The target is a GNAT family N-acetyltransferase from Hyphomicrobiales: MIEANLLRTLEEKVAIEEAQFDDLPAIIAIDSDLTGIQKPETWYGYYAPVMTGAQRTFMVARHDGAVVGYVVGEVRAWEFGSPPCGWLFAIGVRKDVRLAGIGTLLFNALQERFRRLGVHTMRTMLHIDDHLLISFFRSHGMTAGPFIELEMGISSGPGDA

The starting antibody Fv, numbered sequentially along each chain, is: VH: EVQLQQSGAELVRPGSSVKISCKGSGYDFTRRAINWVKQRPGQGLEWIGQIWPGSGVINYNGKFKGKATLTADKSSSTAYMQLSSLTSEDSAVYFCASLFLENDELKTFWGQGTSVTVSS VL: DIVLTQSPASLTVSLGQRATISCRASESLDYGSYTFLHWYQQKPGQPPKLLIYRGDKLESGIPARFSGSGSRTDFTLTINPVEADDVATYYCQQLKKRPLTFGGGTKLEIK

This is the structural model for those sequences.
């Protein structure tokens, strides 16, 4: 856990703000660097509903005018019988600033947004082998929830030419 | 089935304030923003700002900062816009609107409009 | 702020003819596959009604004689054929950046 006075100092240097259209190239670059996958259409899809009043939260961390991190979440309700909860879809910090507590600022900002929306549970999903990200979420108080993920392959059709 | 019902027409004096309401029904009021739009007689549409009632986030058009104040009451599913220091330039029809993207389709719902007339 | 310039300001056509309305943006309204430009119809005493979203996609319940085209900074609403019910003012609107902005409107009249 980052000490309260270190977090206060970081908050004086780093602004957590609503994502804007012009932030998208930087966000895509950060995500590509972290994952090795370029998926700009995914990020446009996360952004577009923000402008139209969906309950999507899309925030960036900004330091000296540059985007250094992002967080995306949304309130979901009644899927799989779940009462309203907050889903964290994506969180990322540039590799060169990750240990500066930027991820904690982004996580806390999303948690506060969900709290104001009257949500009492926050959830996420991540690859079972992503030990660094698992560690990060566990250090913020997240634990295994009541749901499991199940998957099945869907075969190609027998008549494909 | 989504409906936005606005309060009635207002005739007010210069220098006063007016508060317009917009009551949403047929959807979860806390999951969609309420946008406010001004239309002067014979003129186009001008966005004033938006409020997300669930989070309390408010974004204003800079032209309307200090003129318009947006609030919302979640328990009554009602958004409000207060216009202050009224002048003849504020005489217009004011709309509330919910604009949202669902399955990549834009859906829009508009209130019926509230006429504000500022007259000495 | 993104400025949307519509032309013409007013347009008079005969029933059955084609009406073409232009909207020019001060910056691109495309990013990747997303187009942030929308078209509305407004009749006197009524709120605006969405016709076309994301440049060229027809809203549910809107007649197929309405169509949208264009990309980047130049967009067109086409009404073909024009019917009596189409007497209205038409607005383009962008959802790319705050503040949200509208075009100045194009008033369509029947000769």
């Amino acid at each position: 856990m980052i000490e309260a006075n270190l977090l206060r100092t970081l908050e004086e240097k780093v602004a957590i703000e609503e994502a804007q259209f012009d932030d998208l190239p930087a966000i895509i670059a950060i995500d590509s660097d972290l994952t090795g996958i370029q998926k700009p259409e995914t990020w446009y899809g996360y952004y577009a509903p923000v402008m139209t009043g969906a309950q999507r939260t899309f925030m960036v961390a900004r330091h000296d005018g540059a985007v250094v991190g992002y967080v995306v979440g949304e309130v979901r309700a009644w899927e799989f019988g779940s009462p309203p909860c907050g889903w964290l879809f994506a969180i990322g910090v540039r590799k060169d600033v990750r240990l500066a507590g930027i991820g904690t600022l982004l996580f806390n900002a999303l948690q506060e947004r969900f709290r104001r929306l009257g949500v009492h549970t926050m959830r996420t999903m991540l690859h079972i082998d992503d030990h660094l990200l698992i560690s990060f979420f566990r250090s913020h108080g997240m634990t295994a929830g009541p749901f499991i993920e199940l998957e099945m392959g869907i075969s190609s059709g027998p008549g494909d030419a | 089935e989504v409906q936005l019902q606005q309060s009635g027409a207002e005739l007010v004096r210069p220098g006063s304030s007016v508060k317009i309401s917009c009551k949403g029904s047929g959807y979860d009021f806390t999951r969609r923003a309420i946008n406010w739009v001004k239309q002067r007689p014979g003129q186009g549409l001008e966005w004033i700002g938006q409020i997300w009632p669930g989070s309390g986030v408010i974004n204003y058009n800079g032209k309307f900062k200090g003129k318009a104040t947006l609030t919302a009451d979640k328990s009554s599913s009602t958004a409000y816009m207060q216009l202050s220091s009224l002048t003849s330039e504020d005489s217009a029809v004011y709309f509330c609107a919910s604009l949202f993207l669902e399955n990549d389709e834009l859906k829009t719902f508009w209130g019926q409009g509230t006429s504000v007339t500022v007259s000495s | 702020d993104i400025v949307l310039t519509q032309s013409p300001a007013s347009l008079t056509v005969s029933l059955g003819q084609r009406a073409t309305i232009s909207c020019r943006a001060s910056e691109s309204l495309d990013y990747g596959s997303y187009t942030f430009l929308h078209w509305y119809q407004q009749k006197p005493g009524q709120p605006p009604k969405l016709l076309i979203y994301r440049g060229d996609k027809l809203e549910s319940g809107i007649p197929a004689r309405f169509s949208g085209s264009g990309s980047r900074t130049d967009f067109t609403l086409t009404i073909n054929p024009v019917e009596a019910d189409d007497v209205a003012t038409y607005y383009c609107q962008q959802l790319k950046k705050r503040p949200l902005t509208f075009g100045g409107g194009t008033k369509l009249e029947i000769k």

Every structure and effect on binding described here is computed, not measured.

What happens with R to Y at heavy-chain position 32 and Y to S at light-chain position 34? The arginine grazes the target's G53, A54 and Q55, while the tyrosine packs against its helical Y44, G45 and A48. The pair is predicted to impair binding. No reliable pose emerges, so lost aromatic packing is only a possible cause.

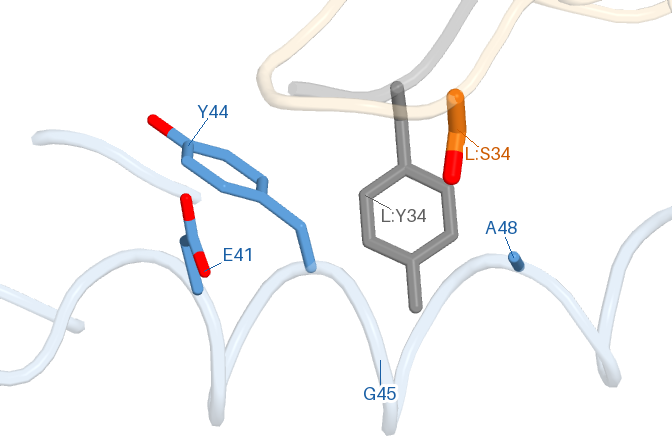
Light-chain Y to S at position 34 near the target's Y44, G45 and A48, with the old side chain gray, the new orange and target residues blue. The close-ups each come from a single predicted structure, whose polar contacts are dashed; the text goes by what most predictions agree on, which may be fewer bonds.

How do V to D at heavy-chain position 57 and K to W at light-chain position 96 fare? The valine skims the target's E18 and R113; the lysine lies against F21 and forms a backbone hydrogen bond to Y47. This variant is far less likely to bind, by the model. Without a trustworthy pose, neither replacement can be singled out.

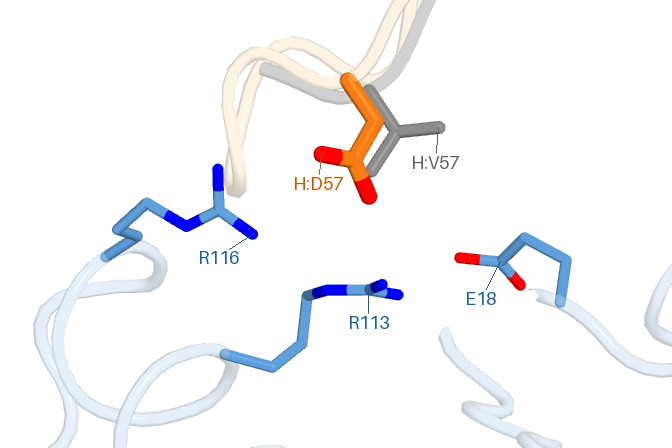
Heavy-chain V to D at position 57, overlaid on the earlier pose near the target's E18, R113 and R116.

What about L to I at heavy-chain position 99, which brushes the target's T52 and G53, with Y to M at light-chain position 34, on the helix? Affinity is expected to drop sharply, and the pose is uncertain. Both variants lacking this tyrosine suffer, hinting that its ring matters, though neither isolates it.

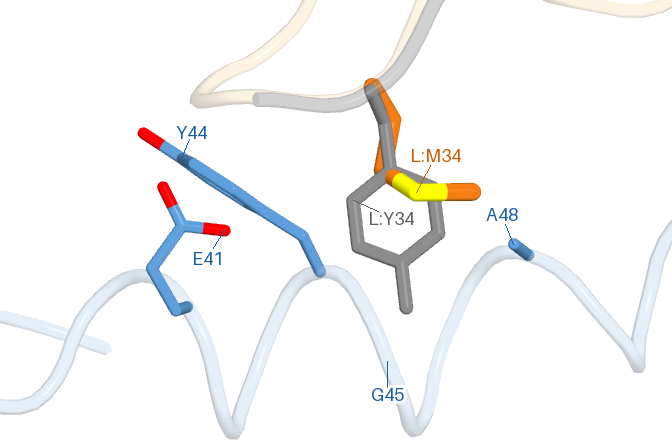
Light-chain Y to M at position 34, overlaid on the earlier pose near the target's Y44, G45 and A48.

What follows from heavy-chain W to M at position 52, which rests on the target's G53, and L to Y at position 99, on the edge of T52? This step is predicted to boost binding, and both replacements are kept. Methionine packs against A54 and tyrosine against T52, while heavy-chain R31 gains a backbone hydrogen bond with A54 and L101 loses one to T52. A closer fit around the target's loop may be responsible.

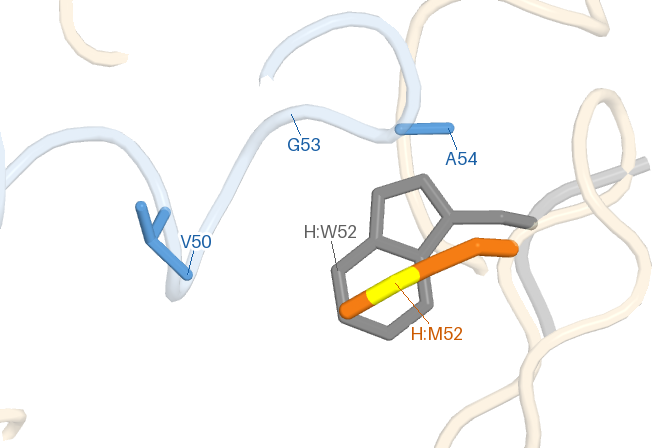
Heavy-chain W to M at position 52 near the target's V50, G53 and A54.

Suppose Y to Q at heavy-chain position 99 accompanies K to L at light-chain position 97: what then? The tyrosine covers the target's T52; the lysine touches F21 and forms a salt bridge with D22. The result is a much poorer predicted binder than the best design so far. No dependable pose shows which loss matters.

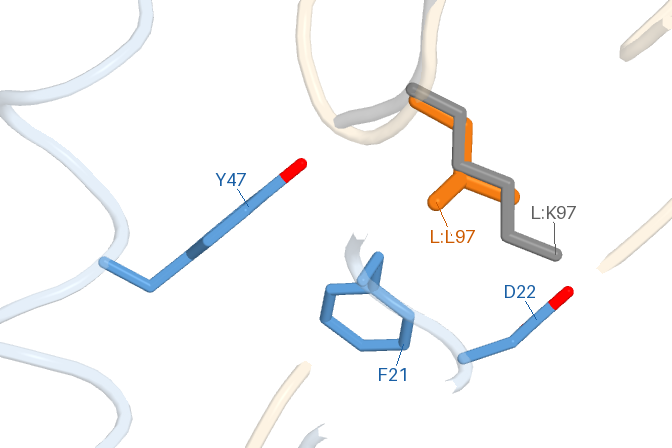
Light-chain K to L at position 97, overlaid on the earlier pose near the target's F21, D22 and Y47.

What do heavy-chain R to Y at position 31 and L to V at position 101 do? The arginine hydrogen-bonds with the target's A54 and Q55, and the leucine sits against A48, P49 and T52. Predicted binding is about the same, so neither is kept. Tyrosine contacts Q55, V75 and L117, while the shorter valine hardly reaches P49 and T52, so a gain may offset a loss.

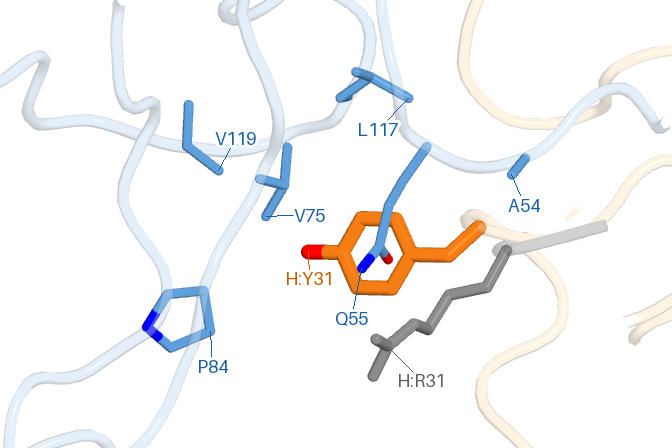
Heavy-chain R to Y at position 31 near the target's A54, Q55, V75 and L117.

How does L to W at heavy-chain position 101 fare alone, at that same patch of the target's A48, P49 and T52? It is expected to enhance affinity greatly and is carried forward. Tryptophan packs on A48 and P49 and hydrogen-bonds to T52, while heavy-chain A33 gains a backbone bond with G53. A broad ring bearing an NH probably suits this nonpolar patch edged by a hydroxyl.

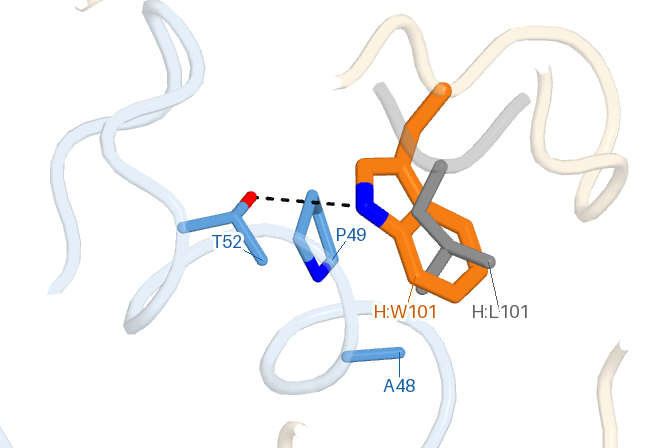
Heavy-chain L to W at position 101 near the target's A48, P49 and T52.

What comes of heavy-chain M to D at position 52 and S to D at position 55? The methionine now touches the target's G53, and the serine has a backbone hydrogen bond to R116. Together they are predicted to improve binding, giving a new best design so far. Both aspartates form salt bridges with R113, and heavy-chain R32 and W101 gain contacts with Q55. Complementary charge is the likely reason, though each aspartate's share is unknown.

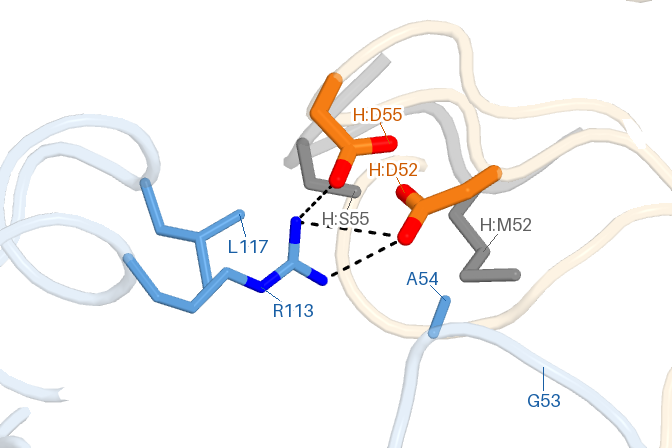
Heavy-chain M to D at position 52 and S to D at position 55 near the target's G53, A54 and R113.

What is the effect of R to T at heavy-chain position 32, now hydrogen-bonded to the target's Q55, plus Y to V at light-chain position 31, which lies on F21 and Y44? They are predicted to diminish binding. Valine keeps both partners, but threonine bonds to the G53 backbone instead, and heavy-chain W101 also leaves Q55. Looser contact with Q55 may contribute.

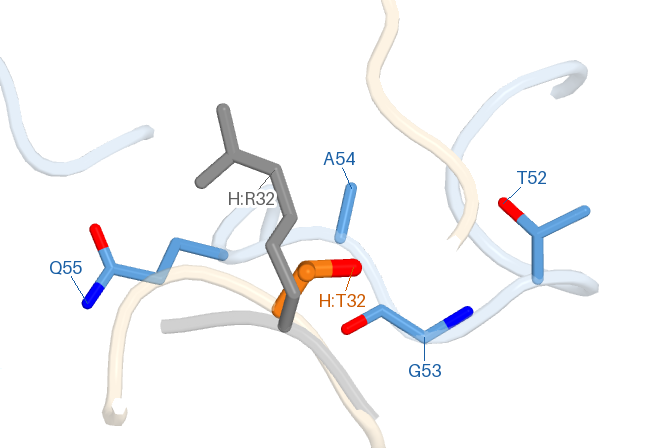
Heavy-chain R to T at position 32 near the target's G53, A54 and Q55.

What about D to H at heavy-chain position 104, which grazes the target's G45, with K to T at light-chain position 97, the partner of F21 and D22? Expected affinity holds roughly steady, and neither is adopted. Histidine stays peripheral, and threonine only brushes F21, Y47 and M51, suggesting that the D22 salt bridge is dispensable.

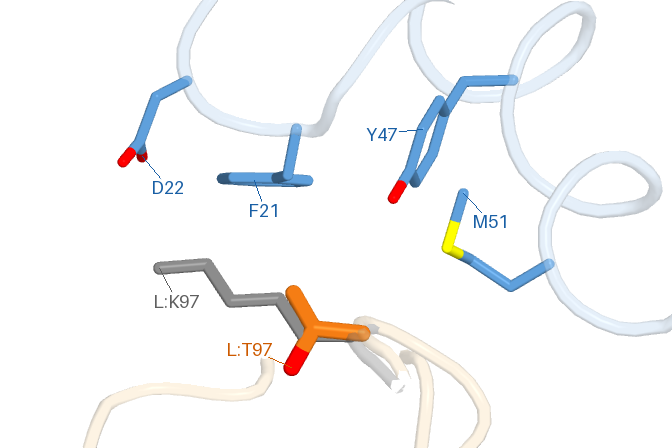
Light-chain K to T at position 97 near the target's F21, D22, Y47 and M51.

What does Y to M at light-chain position 31 do alone, against the target's F21 and Y44? The variant is about as likely to bind, by the model, and tyrosine stays. Methionine packs against both rings, so an aromatic side chain seems optional here.

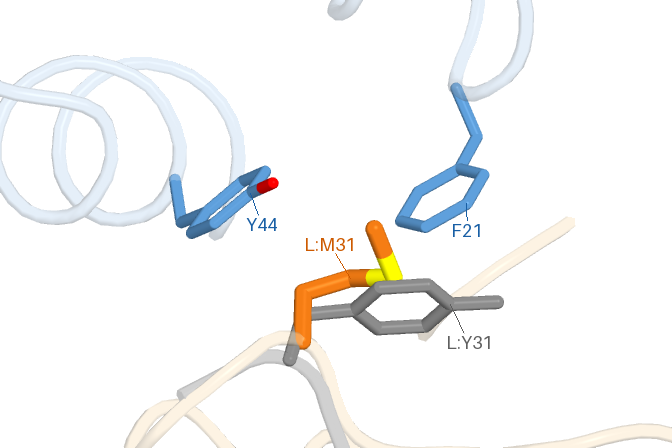
Light-chain Y to M at position 31 near the target's F21 and Y44.

How do R to I at heavy-chain position 31 and F to I at light-chain position 36 compare with the best design so far? The arginine now rests on the target's V75; the phenylalanine spans F21, Y44, Y47 and A48. They make a poorer predicted binder. The heavy-chain isoleucine adds L117, but the light-chain one retains only F21, and hydrogen bonds to T52, G53 and Q55 disappear. Thinner packing in the aromatic cluster is one plausible cause.

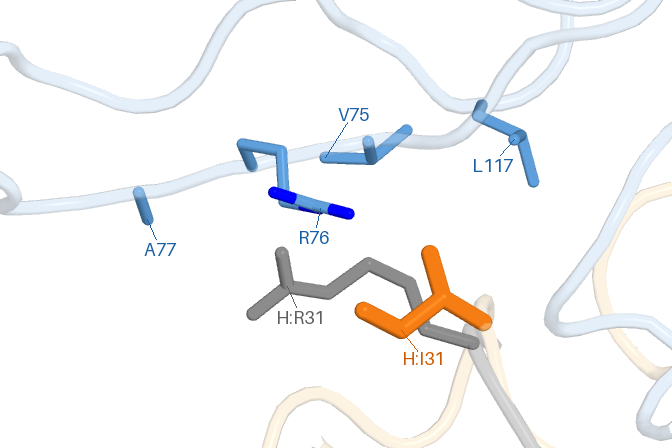
Heavy-chain R to I at position 31 near the target's V75 and L117.

What happens with only R to L at heavy-chain position 32, where arginine touches and hydrogen-bonds to the target's Q55? Predicted binding hardly moves, and arginine is retained. Leucine still packs against Q55, so contact may matter more than the charge or hydrogen bond.

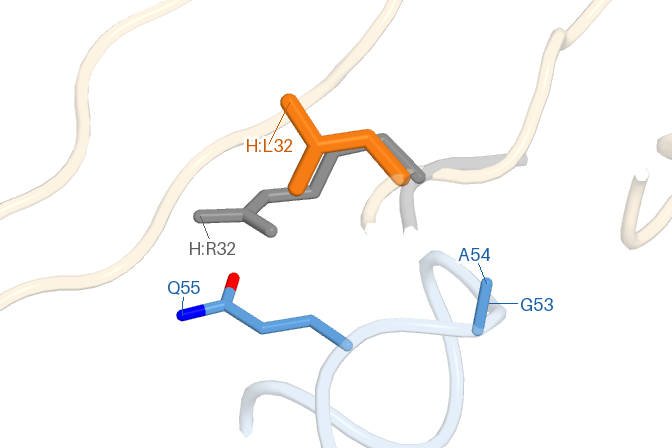
Heavy-chain R to L at position 32 near the target's G53, A54 and Q55.

And heavy-chain R to Y at position 32, beside the target's Q55, with Y to F at position 99, on T52? This step is expected to reduce affinity. The new tyrosine packs on A54 instead. Phenylalanine still meets T52, but heavy-chain N35 and Q50 lose their hydrogen bonds to its backbone. Either disturbance could be responsible.

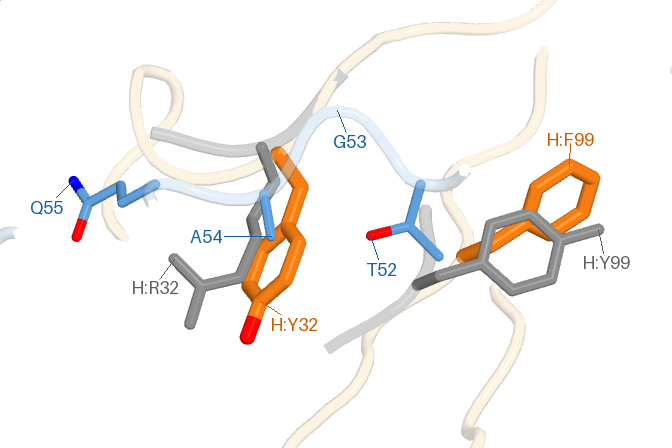
Heavy-chain R to Y at position 32 and Y to F at position 99 near the target's T52, A54 and Q55.

What do light-chain S to D at position 33 and L to Y at position 100 bring? The serine hydrogen-bonds to the target's E41, and the leucine packs against M51 and T52. They are predicted to impair binding severely. Aspartate lies against E41, tyrosine keeps only M51, and heavy-chain bonds to the T52 and G53 backbone are rearranged or lost. Charge repulsion and crowding are both plausible.

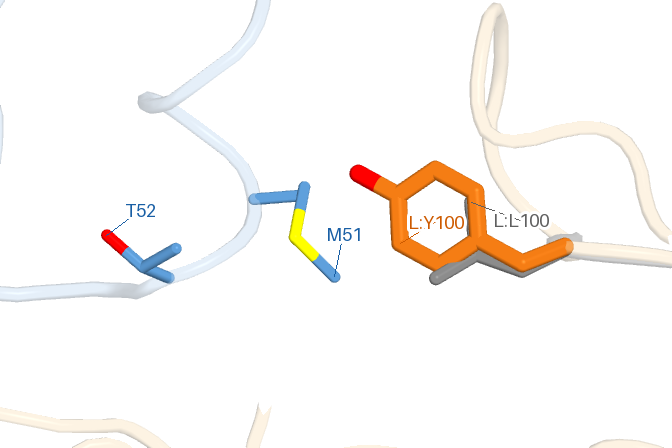
Light-chain L to Y at position 100 near the target's M51 and T52.

How does Y to F at light-chain position 31, against the target's F21 and Y44, turn out? Expected affinity is essentially unchanged, so it is not kept. Phenylalanine preserves both contacts, implying that the hydroxyl adds little.

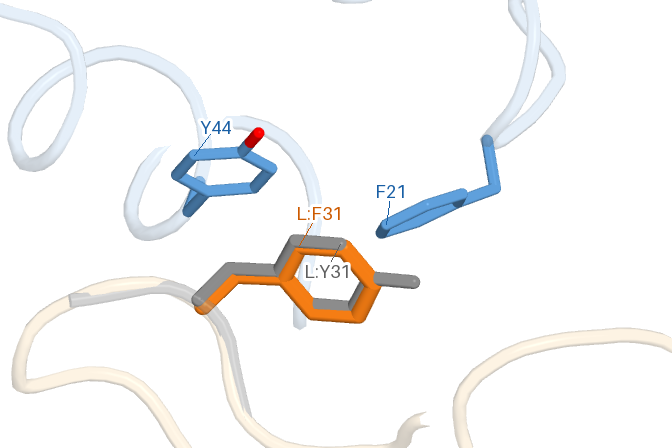
Light-chain Y to F at position 31 near the target's F21 and Y44.

The best design overall, a far better predicted binder than the start, has heavy-chain D52, D55, Y99 and W101, an unchanged light chain and a confidently modelled interface: VH: EVQLQQSGAELVRPGSSVKISCKGSGYDFTRRAINWVKQRPGQGLEWIGQIDPGDGVINYNGKFKGKATLTADKSSSTAYMQLSSLTSEDSAVYFCASYFWENDELKTFWGQGTSVTVSS VL: DIVLTQSPASLTVSLGQRATISCRASESLDYGSYTFLHWYQQKPGQPPKLLIYRGDKLESGIPARFSGSGSRTDFTLTINPVEADDVATYYCQQLKKRPLTFGGGTKLEIK

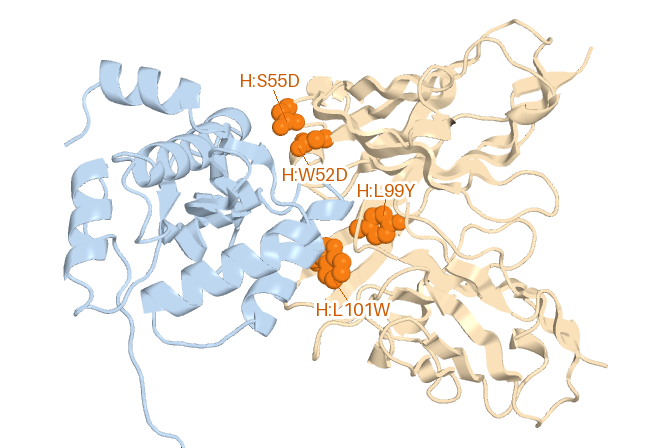
The final complex, with the target pale blue, the binder pale orange and side chains that differ from the start as orange spheres.

The predictions most clearly favor tryptophan at heavy-chain position 101, covering the target's A48 and P49 and bonding to T52. They also favor acidic heavy-chain residues 52 and 55 facing R113, tyrosine at 99 against T52, and arginine or leucine at 32 against Q55. Heavy-chain A33, N35 and Q50 hydrogen-bond to the target's backbone from M51 to G53.

On the light chain, they favor retaining aromatic Y34 and F36 against the target's helix around Y44 and A48, K96 by F21 and Y47, and L100 on M51 and T52, while position 31 accepts tyrosine, phenylalanine or methionine. Judging from paired replacements only, they disfavor removing the rings at light-chain positions 34 and 36, adding bulk at 96 or 100, and placing an acid beside the target's E41.